# Editing a nanobody against a Bifidobacterium immunity protein

The target was an Immunity protein 35 domain-containing protein from Bifidobacterium.

Target sequence, possibly a single domain: MDIHEAIKLAEQVYPNMGVFGAAQNDVAWIFGLDFKTAENHPSEVGLPQIAVDKQDGSIHQLTPGTDAFWHYMTPDTEEVPLSSL

Starting nanobody, numbered sequentially along the chain: QVQLQESGGGLVQAGDSLRLSCAASGRTFSTNIMGWFRQAPGKEREFVAASYSGTYYADSVKGRFTISRNNAKNTVYLQMNSLKPEDTAVYYCVAYDLTPYDSQPFPLWKSYWGQGTQVTVSS

Co-folded model of the target and the binder:
Amino acid sequence: MDIHEAIKLAEQVYPNMGVFGAAQNDVAWIFGLDFKTAENHPSEVGLPQIAVDKQDGSIHQLTPGTDAFWHYMTPDTEEVPLSSL
Amino acid sequence: QVQLQESGGGLVQAGDSLRLSCAASGRTFSTNIMGWFRQAPGKEREFVAASYSGTYYADSVKGRFTISRNNAKNTVYLQMNSLKPEDTAVYYCVAYDLTPYDSQPFPLWKSYWGQGTQVTVSS
């Protein structure tokens, strides 16, 4: 799936948040989320980072030490400038 | 800006031990996650072990491999005991930088990788 579809899926799960950082690898889109209403981004510490699986669109919170973190935070993750969207 | 250099790989026999080392150099990074992945020929890379607020291991290596860390030297170690032919792979050191938000426009977590060190376990 492309990045625009992945952003829509993320916003469905987190309707009060938007994507303010993006990266990708072979298996997932990686998004940094923040509250849409905040004046500054990042608005606070501990904001969620999530993976959207490129094959099935499933959403996984990236918590260091969990299986999802090791599976989706692969070495080949590359930043995606949001300005290119 | 973080460079990772692995060492300690080699050719050994099944049942032998090896100790891998990975030294981080460059600027001081704020993250404490360092660890190891491996990739065997024709297979996807897989997680091996990581040191963060604790230690984490893939099921295939639990009880045989031990990760340890020397923060003063910015070095992580992987002690590999009871090696099997299935452990044959290129072993990559990895570091994850969980940069505080206030130091970047909107920081995402970054990973840094070494060039890899070959471990070959013959039967």
């Amino acid at each position: 799936m492309d990045i625009h579809e992945a952003i829509k899926l993320a916003e469905q799960v987190y309707p009060n948040m938007g994507v303010f950082g993006a990266a990708q690898n072979d298996v997932a889109w990686i998004f940094g989320l923040d509250f849409k209403t905040a004046e500054n981004h990042p608005s606070e510490v501990g904001l969620p980072q999530i993976a959207v699986d490129k094959q099935d669109g499933s959403i996984h919170q990236l918590t260091p030490g969990t299986d999802a973190f090791w599976h989706y935070m692969t070495p080949d993750t590359e930043e995606v400038p949001l300005s290119s969207l | 800006q973080v460079q990772l250099q692995e060492s300690g790989g080699g050719l050994v026999q099944a049942g032998d031990s090896l100790r891998l080392s990975c030294a981080a150099s460059g600027r001081t990074f704020s993250t404490n996650i360092m660890g190891w992945f491996r990739q065997a020929p024709g297979k996807e890379r897989e997680f091996v072990a990581a040191s963060y607020s604790g230690t984490y291991y893939a099921d295939s290596v639990k009880g045989r491999f031990t990760i340890s860390r020397n923060n003063a030297k910015n070095t992580v170690y992987l002690q590999m005991n009871s090696l099997k032919p299935e452990d044959t792979a290129v072993y990559y050191c990895v570091a994850y930088d969980l940069t505080p938000y206030d130091s970047q426009p909107f920081p995402l977590w970054k990973s840094y990788w070494g060039q890899g060190t070959q471990v070959t376990v013959s039967s």

All structures and effects described here came from computation, not from laboratory measurement.

## S111→D

The edit S111→D, in the nanobody's CDR3, was predicted to weaken binding greatly. The serine had only grazed target T74 and P75, yet with aspartate no reliable binding pose emerged. Repulsion from the nearby target D76 may have contributed. The starting design remained the reference, the best design so far.

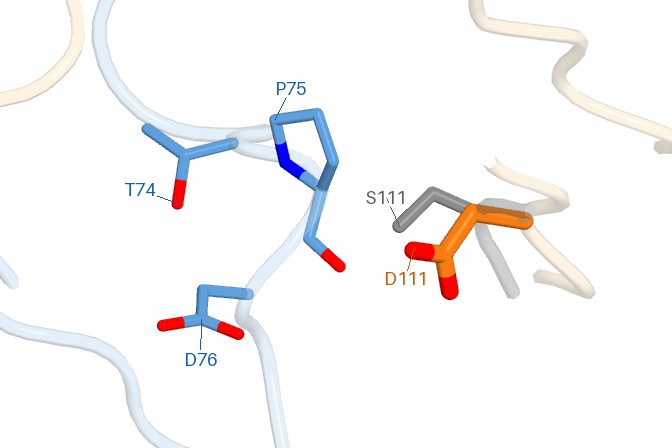
S111→D beside target T74, P75 and D76, with the old side chain gray, the new one orange and target residues blue. Here and below, any dashes link polar atoms that lie close in one sampled model; some don't hold up in repeat predictions, and the text doesn't count them.

## W109→G

Predicted affinity decreased sharply with W109→G in CDR3. The tryptophan had rested against target Q49, L62, P64 and F69, while its backbone hydrogen-bonded to Q49. The variant could not be placed on the target with confidence, perhaps because glycine both removed the side chain and loosened the loop.

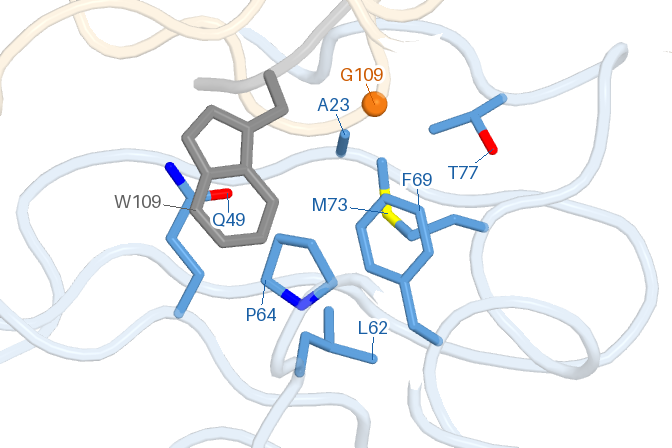
W109→G, laid onto the reference pose, with target residues including Q49, L62, P64 and F69.

## W109→T

W109→T left predicted affinity about the same. Threonine kept the backbone hydrogen bond to target Q49, added another bond to that residue, and lay against target F69 and M73. These interactions may have offset the lost contact with target L62 and P64. The reference kept its tryptophan.

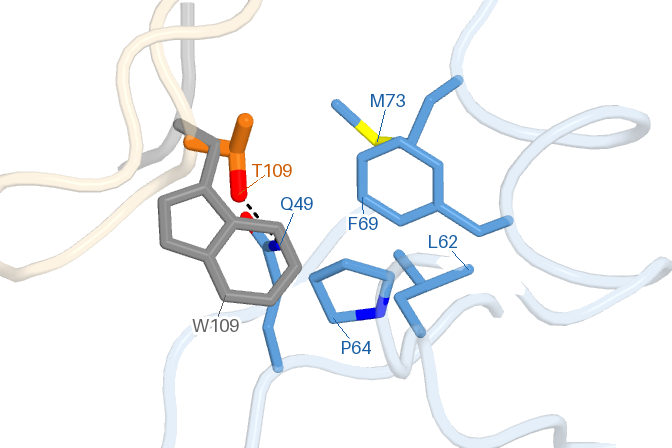
W109→T among target Q49, L62, P64, F69 and M73.

## W109→I

The variant W109→I was expected to bind much as the reference did, and was not adopted. Isoleucine preserved the backbone bond to target Q49 and touched Q49, F69 and M73. Together, the substitutions suggested that this position needed a side chain and a well-placed backbone more than a large aromatic ring.

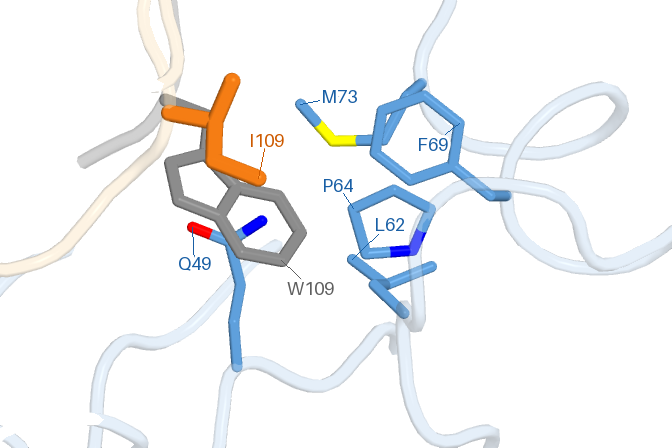
W109→I among target Q49, L62, P64, F69 and M73.

## Y56→F

In CDR2, Y56→F made no appreciable difference to predicted affinity. Phenylalanine met target G65 and W70 just as tyrosine had, so the ring apparently did the work, with little help from the hydroxyl. The reference was unchanged.

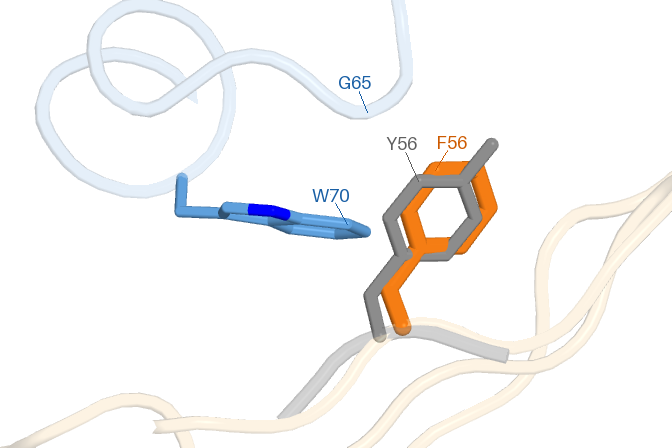
Y56→F next to target G65 and W70.

## S53→T

Predicted affinity held roughly steady with the CDR2 edit S53→T. Neither residue made a lasting contact with the target, so the extra methyl group presumably had nothing to engage. Nanobody W113 picked up a contact with target D76 to no evident benefit, and serine stayed.

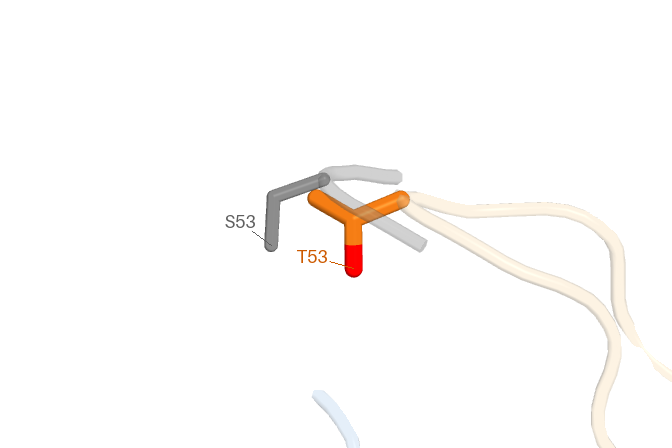
S53→T, with no target residue near enough to be drawn.

## I33→V

I33→V, in CDR1, was expected to reduce affinity. Isoleucine had reached both F69 and W70 on a target helix, whereas valine, one carbon smaller, reached only W70. Poorer coverage of this aromatic patch was the likely cost, and the edit was dropped.

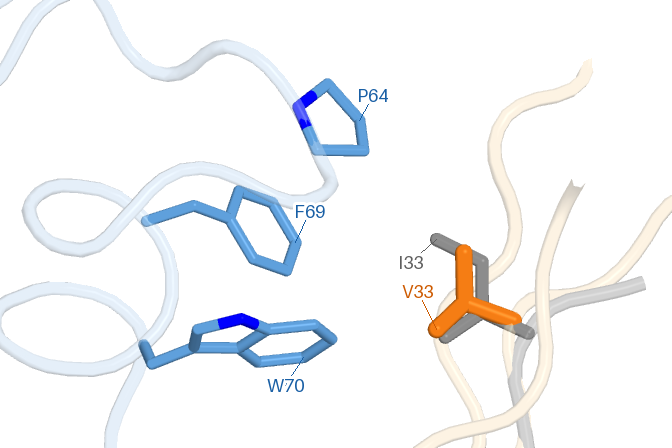
I33→V near target P64, F69 and W70.

## L108→G

The CDR3 edit L108→G was predicted to diminish binding. Leucine had lain against G21, A22 and Q49 on the target's strands, where glycine held no steady contact. The pose shifted, and nanobody F106 lost target D34, H41 and P42. The leucine, which was retained, thus seemed to help position its neighbours in the loop.

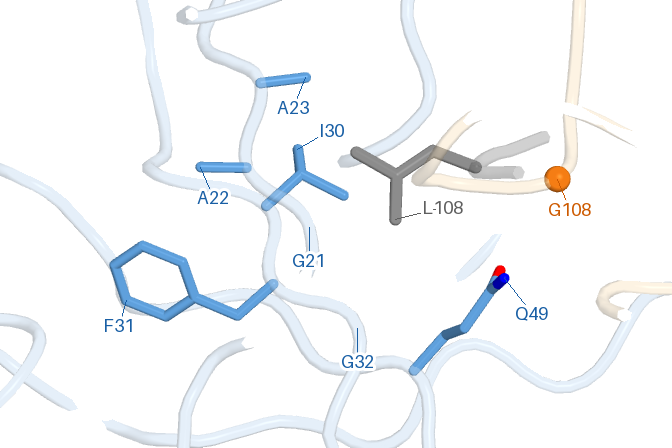
L108→G facing target residues including G21, A22 and Q49.

## L98→H

Predicted affinity increased greatly with L98→H in CDR3. Leucine had touched target P64, while histidine lay against target Q49 and hydrogen-bonded to it. An imidazole ring can pair with a glutamine amide in a way that a hydrocarbon side chain cannot.

Elsewhere, nanobody Y101 gained contacts with target A23, E78 and E79. Nanobody I33 and W109 lost their packing against target F69 and L62, respectively, and nanobody Y96 lost its bond to the backbone of target M73. The gain may therefore have reflected this wider rearrangement as well as the new bond. This variant became the reference.

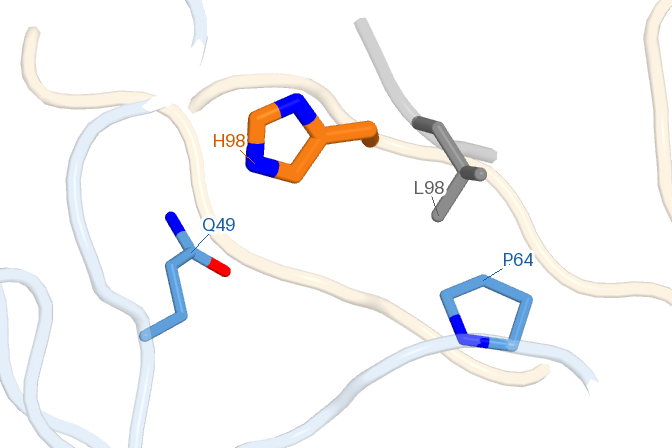
L98→H with target Q49 and P64.

## F106→L

Made on the new reference, the CDR3 edit F106→L had little effect on predicted affinity. Phenylalanine had filled a site lined by target F20, G21, G32, D34, H41, P42 and L47. Leucine gave up G21 and L47 but kept the rest, suggesting that a bulky aliphatic group could stand in for the ring. The edit was not carried forward.

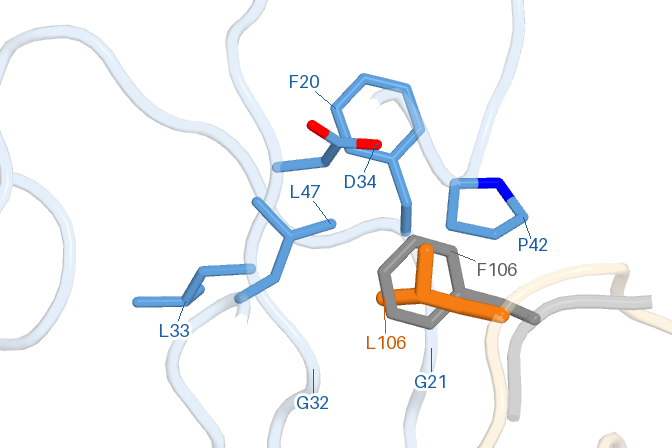
F106→L amid target residues including F20, G32, D34, P42 and L47.

## Y101→S

Y101→S, also in CDR3, was predicted neither to strengthen nor to weaken binding appreciably. The tyrosine's contacts with target A23, E78 and E79 gave way to a hydrogen bond from serine to E79. Either the trade was even or the ring had contributed little. The reference kept tyrosine.

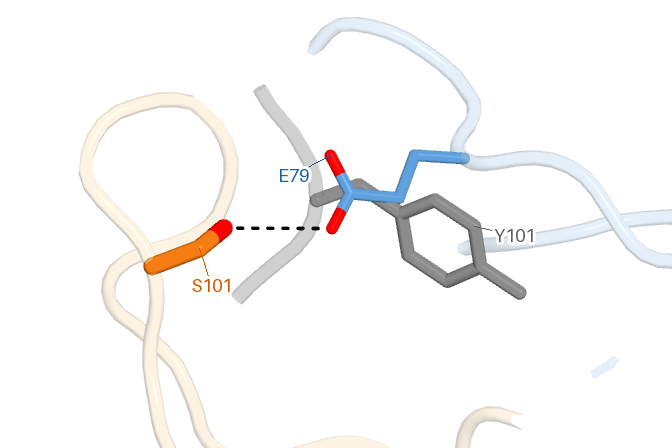
Y101→S beside target E79, with the earlier nanobody laid onto the new pose.

## F106→P

F106→P was expected to reduce affinity severely. Of the phenylalanine's target partners, proline retained only F20 and G32, and nanobody W109 lost a hydrogen bond to the backbone of target L62. Nanobody Y96 regained its bond to target M73, evidently not enough to compensate. Proline probably underfilled the site and constrained the loop, and it was discarded.

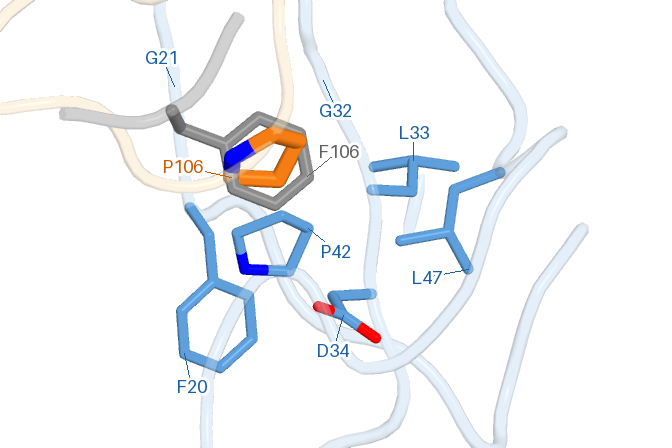
F106→P amid target residues including F20, G32, P42 and L47.

## A50→V

A large decrease in predicted affinity followed A50→V in CDR2. Both residues touched target W70, but with valine present, nanobody Y56 lost its own contact with that ring. The branched side chain may have crowded a space suited to a methyl group. Alanine stayed in the reference.

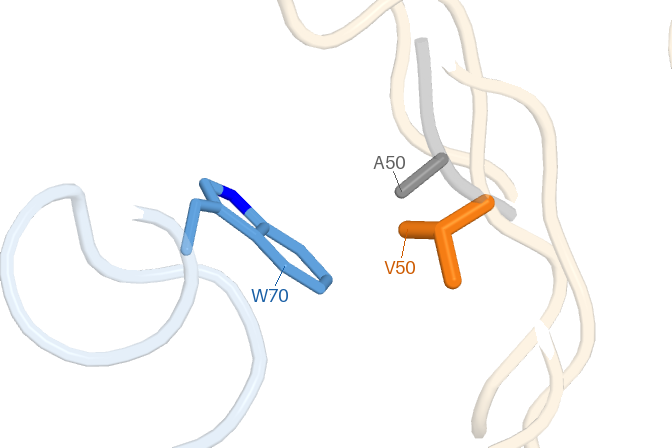
A50→V against target W70.

## L108→M

The CDR3 edit L108→M was predicted to boost binding. In the reference, leucine touched target G21 and A22. Methionine kept both and extended to target I30, F31 and Q49, its longer, flexible chain apparently fitting the strand surface better. Nanobody Q104 also gained a hydrogen bond to the backbone of target L82, while the backbone of nanobody P107 lost one to target Q49. The reference now carried L98→H/L108→M.

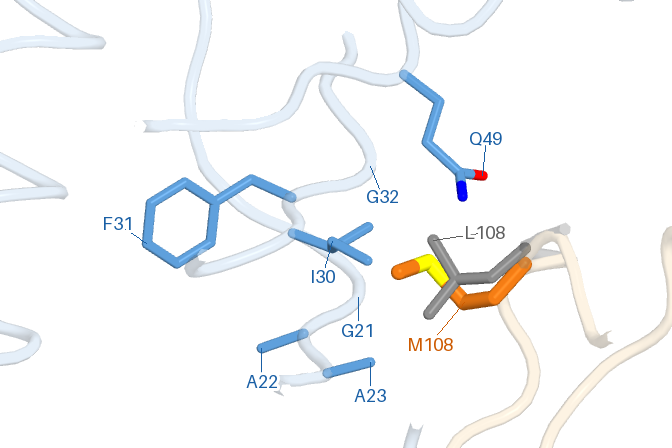
L108→M facing target residues including G21, A22, I30, F31 and Q49.

## S111→L

With S111→L, predicted affinity decreased steeply. In the current reference, the serine hydrogen-bonded to the backbone of target T74. Leucine replaced that bond with nonpolar contacts to T74 and P75. Nanobody F37 also switched from target W70 to P75, and nanobody W109 lost its bond to target L62, hinting that the added bulk disturbed the surrounding fit. The edit was set aside.

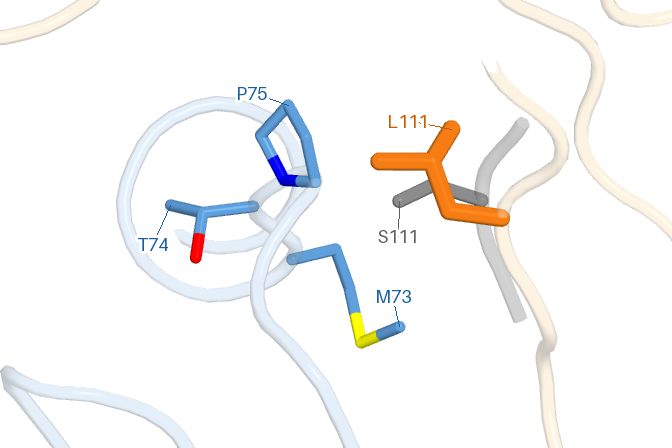
S111→L beside target M73, T74 and P75.

## S111→I

S111→I was predicted to weaken binding, though less drastically than leucine. Isoleucine touched target M73 and T74 but lacked the serine's hydrogen bond, and nanobody Y96 lost contact with M73. Since aspartate, leucine and isoleucine all fared worse than serine, the position seemed to prefer a small, uncharged, polar residue. The reference stood.

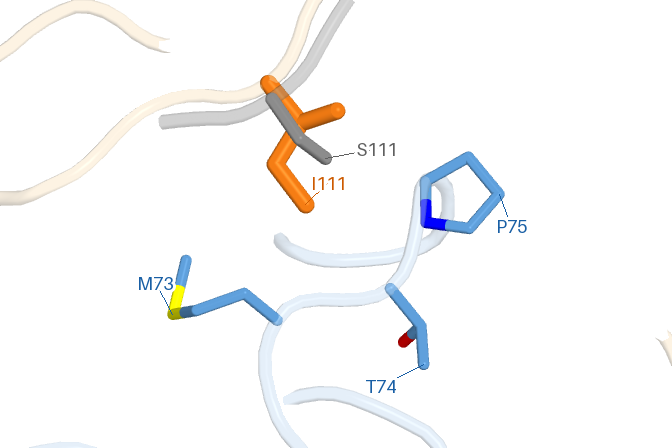
S111→I beside target M73, T74 and P75.

## F106→R

The variant F106→R was expected to have reduced affinity. Arginine kept contact with target F20, G32 and L47 and hydrogen-bonded to the backbones of L33, L47 and P48, but let go of G21, D34, H41 and P42. Nanobody H98 and Q104 also lost their bonds to target Q49 and L82, respectively. The new bonds probably could not repay these losses and the cost of partly burying a charge, so phenylalanine remained.

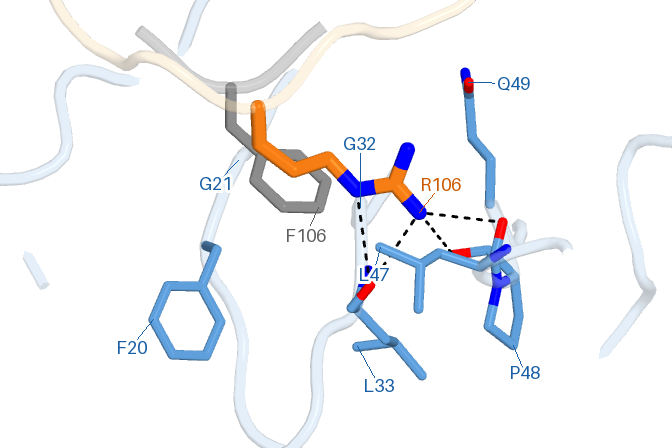
F106→R amid target residues including F20, G32, L33, L47 and P48.

## The final design: L98→H/L108→M

The best design overall carried L98→H/L108→M, edits that together were expected to enhance affinity greatly over the starting nanobody. Its interface was modelled with confidence.

Final sequence: QVQLQESGGGLVQAGDSLRLSCAASGRTFSTNIMGWFRQAPGKEREFVAASYSGTYYADSVKGRFTISRNNAKNTVYLQMNSLKPEDTAVYYCVAYDHTPYDSQPFPMWKSYWGQGTQVTVSS

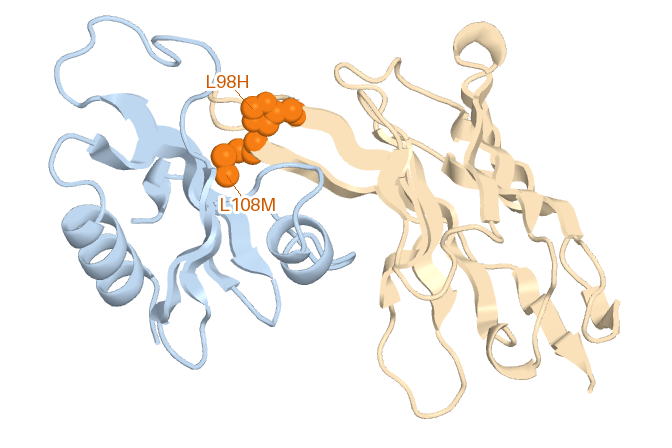
The final complex, with the target pale blue, the nanobody pale orange and the side chains from L98→H/L108→M as orange spheres.

## What this target wants from a binder

The predictions favored a CDR3 that covered the target's strands and adjoining loops. Histidine at nanobody position 98 supplied a polar partner for target Q49, and methionine at 108 reached target I30 and F31. Nanobody position 106 suited a bulky hydrophobic residue, phenylalanine or leucine, against target F20, G32 and P42. Position 109 accepted tryptophan, threonine or isoleucine in the starting design, each keeping the backbone bond to target Q49.

Around target F69 and W70, the models preferred nanobody isoleucine over valine at 33 and a small alanine at 50, with either tyrosine or phenylalanine at 56. Beside target T74, they favored serine at nanobody position 111.

The predictions argued against glycine at nanobody positions 108 and 109, proline or arginine at 106, added bulk at 50, and acidic or large hydrophobic residues at 111.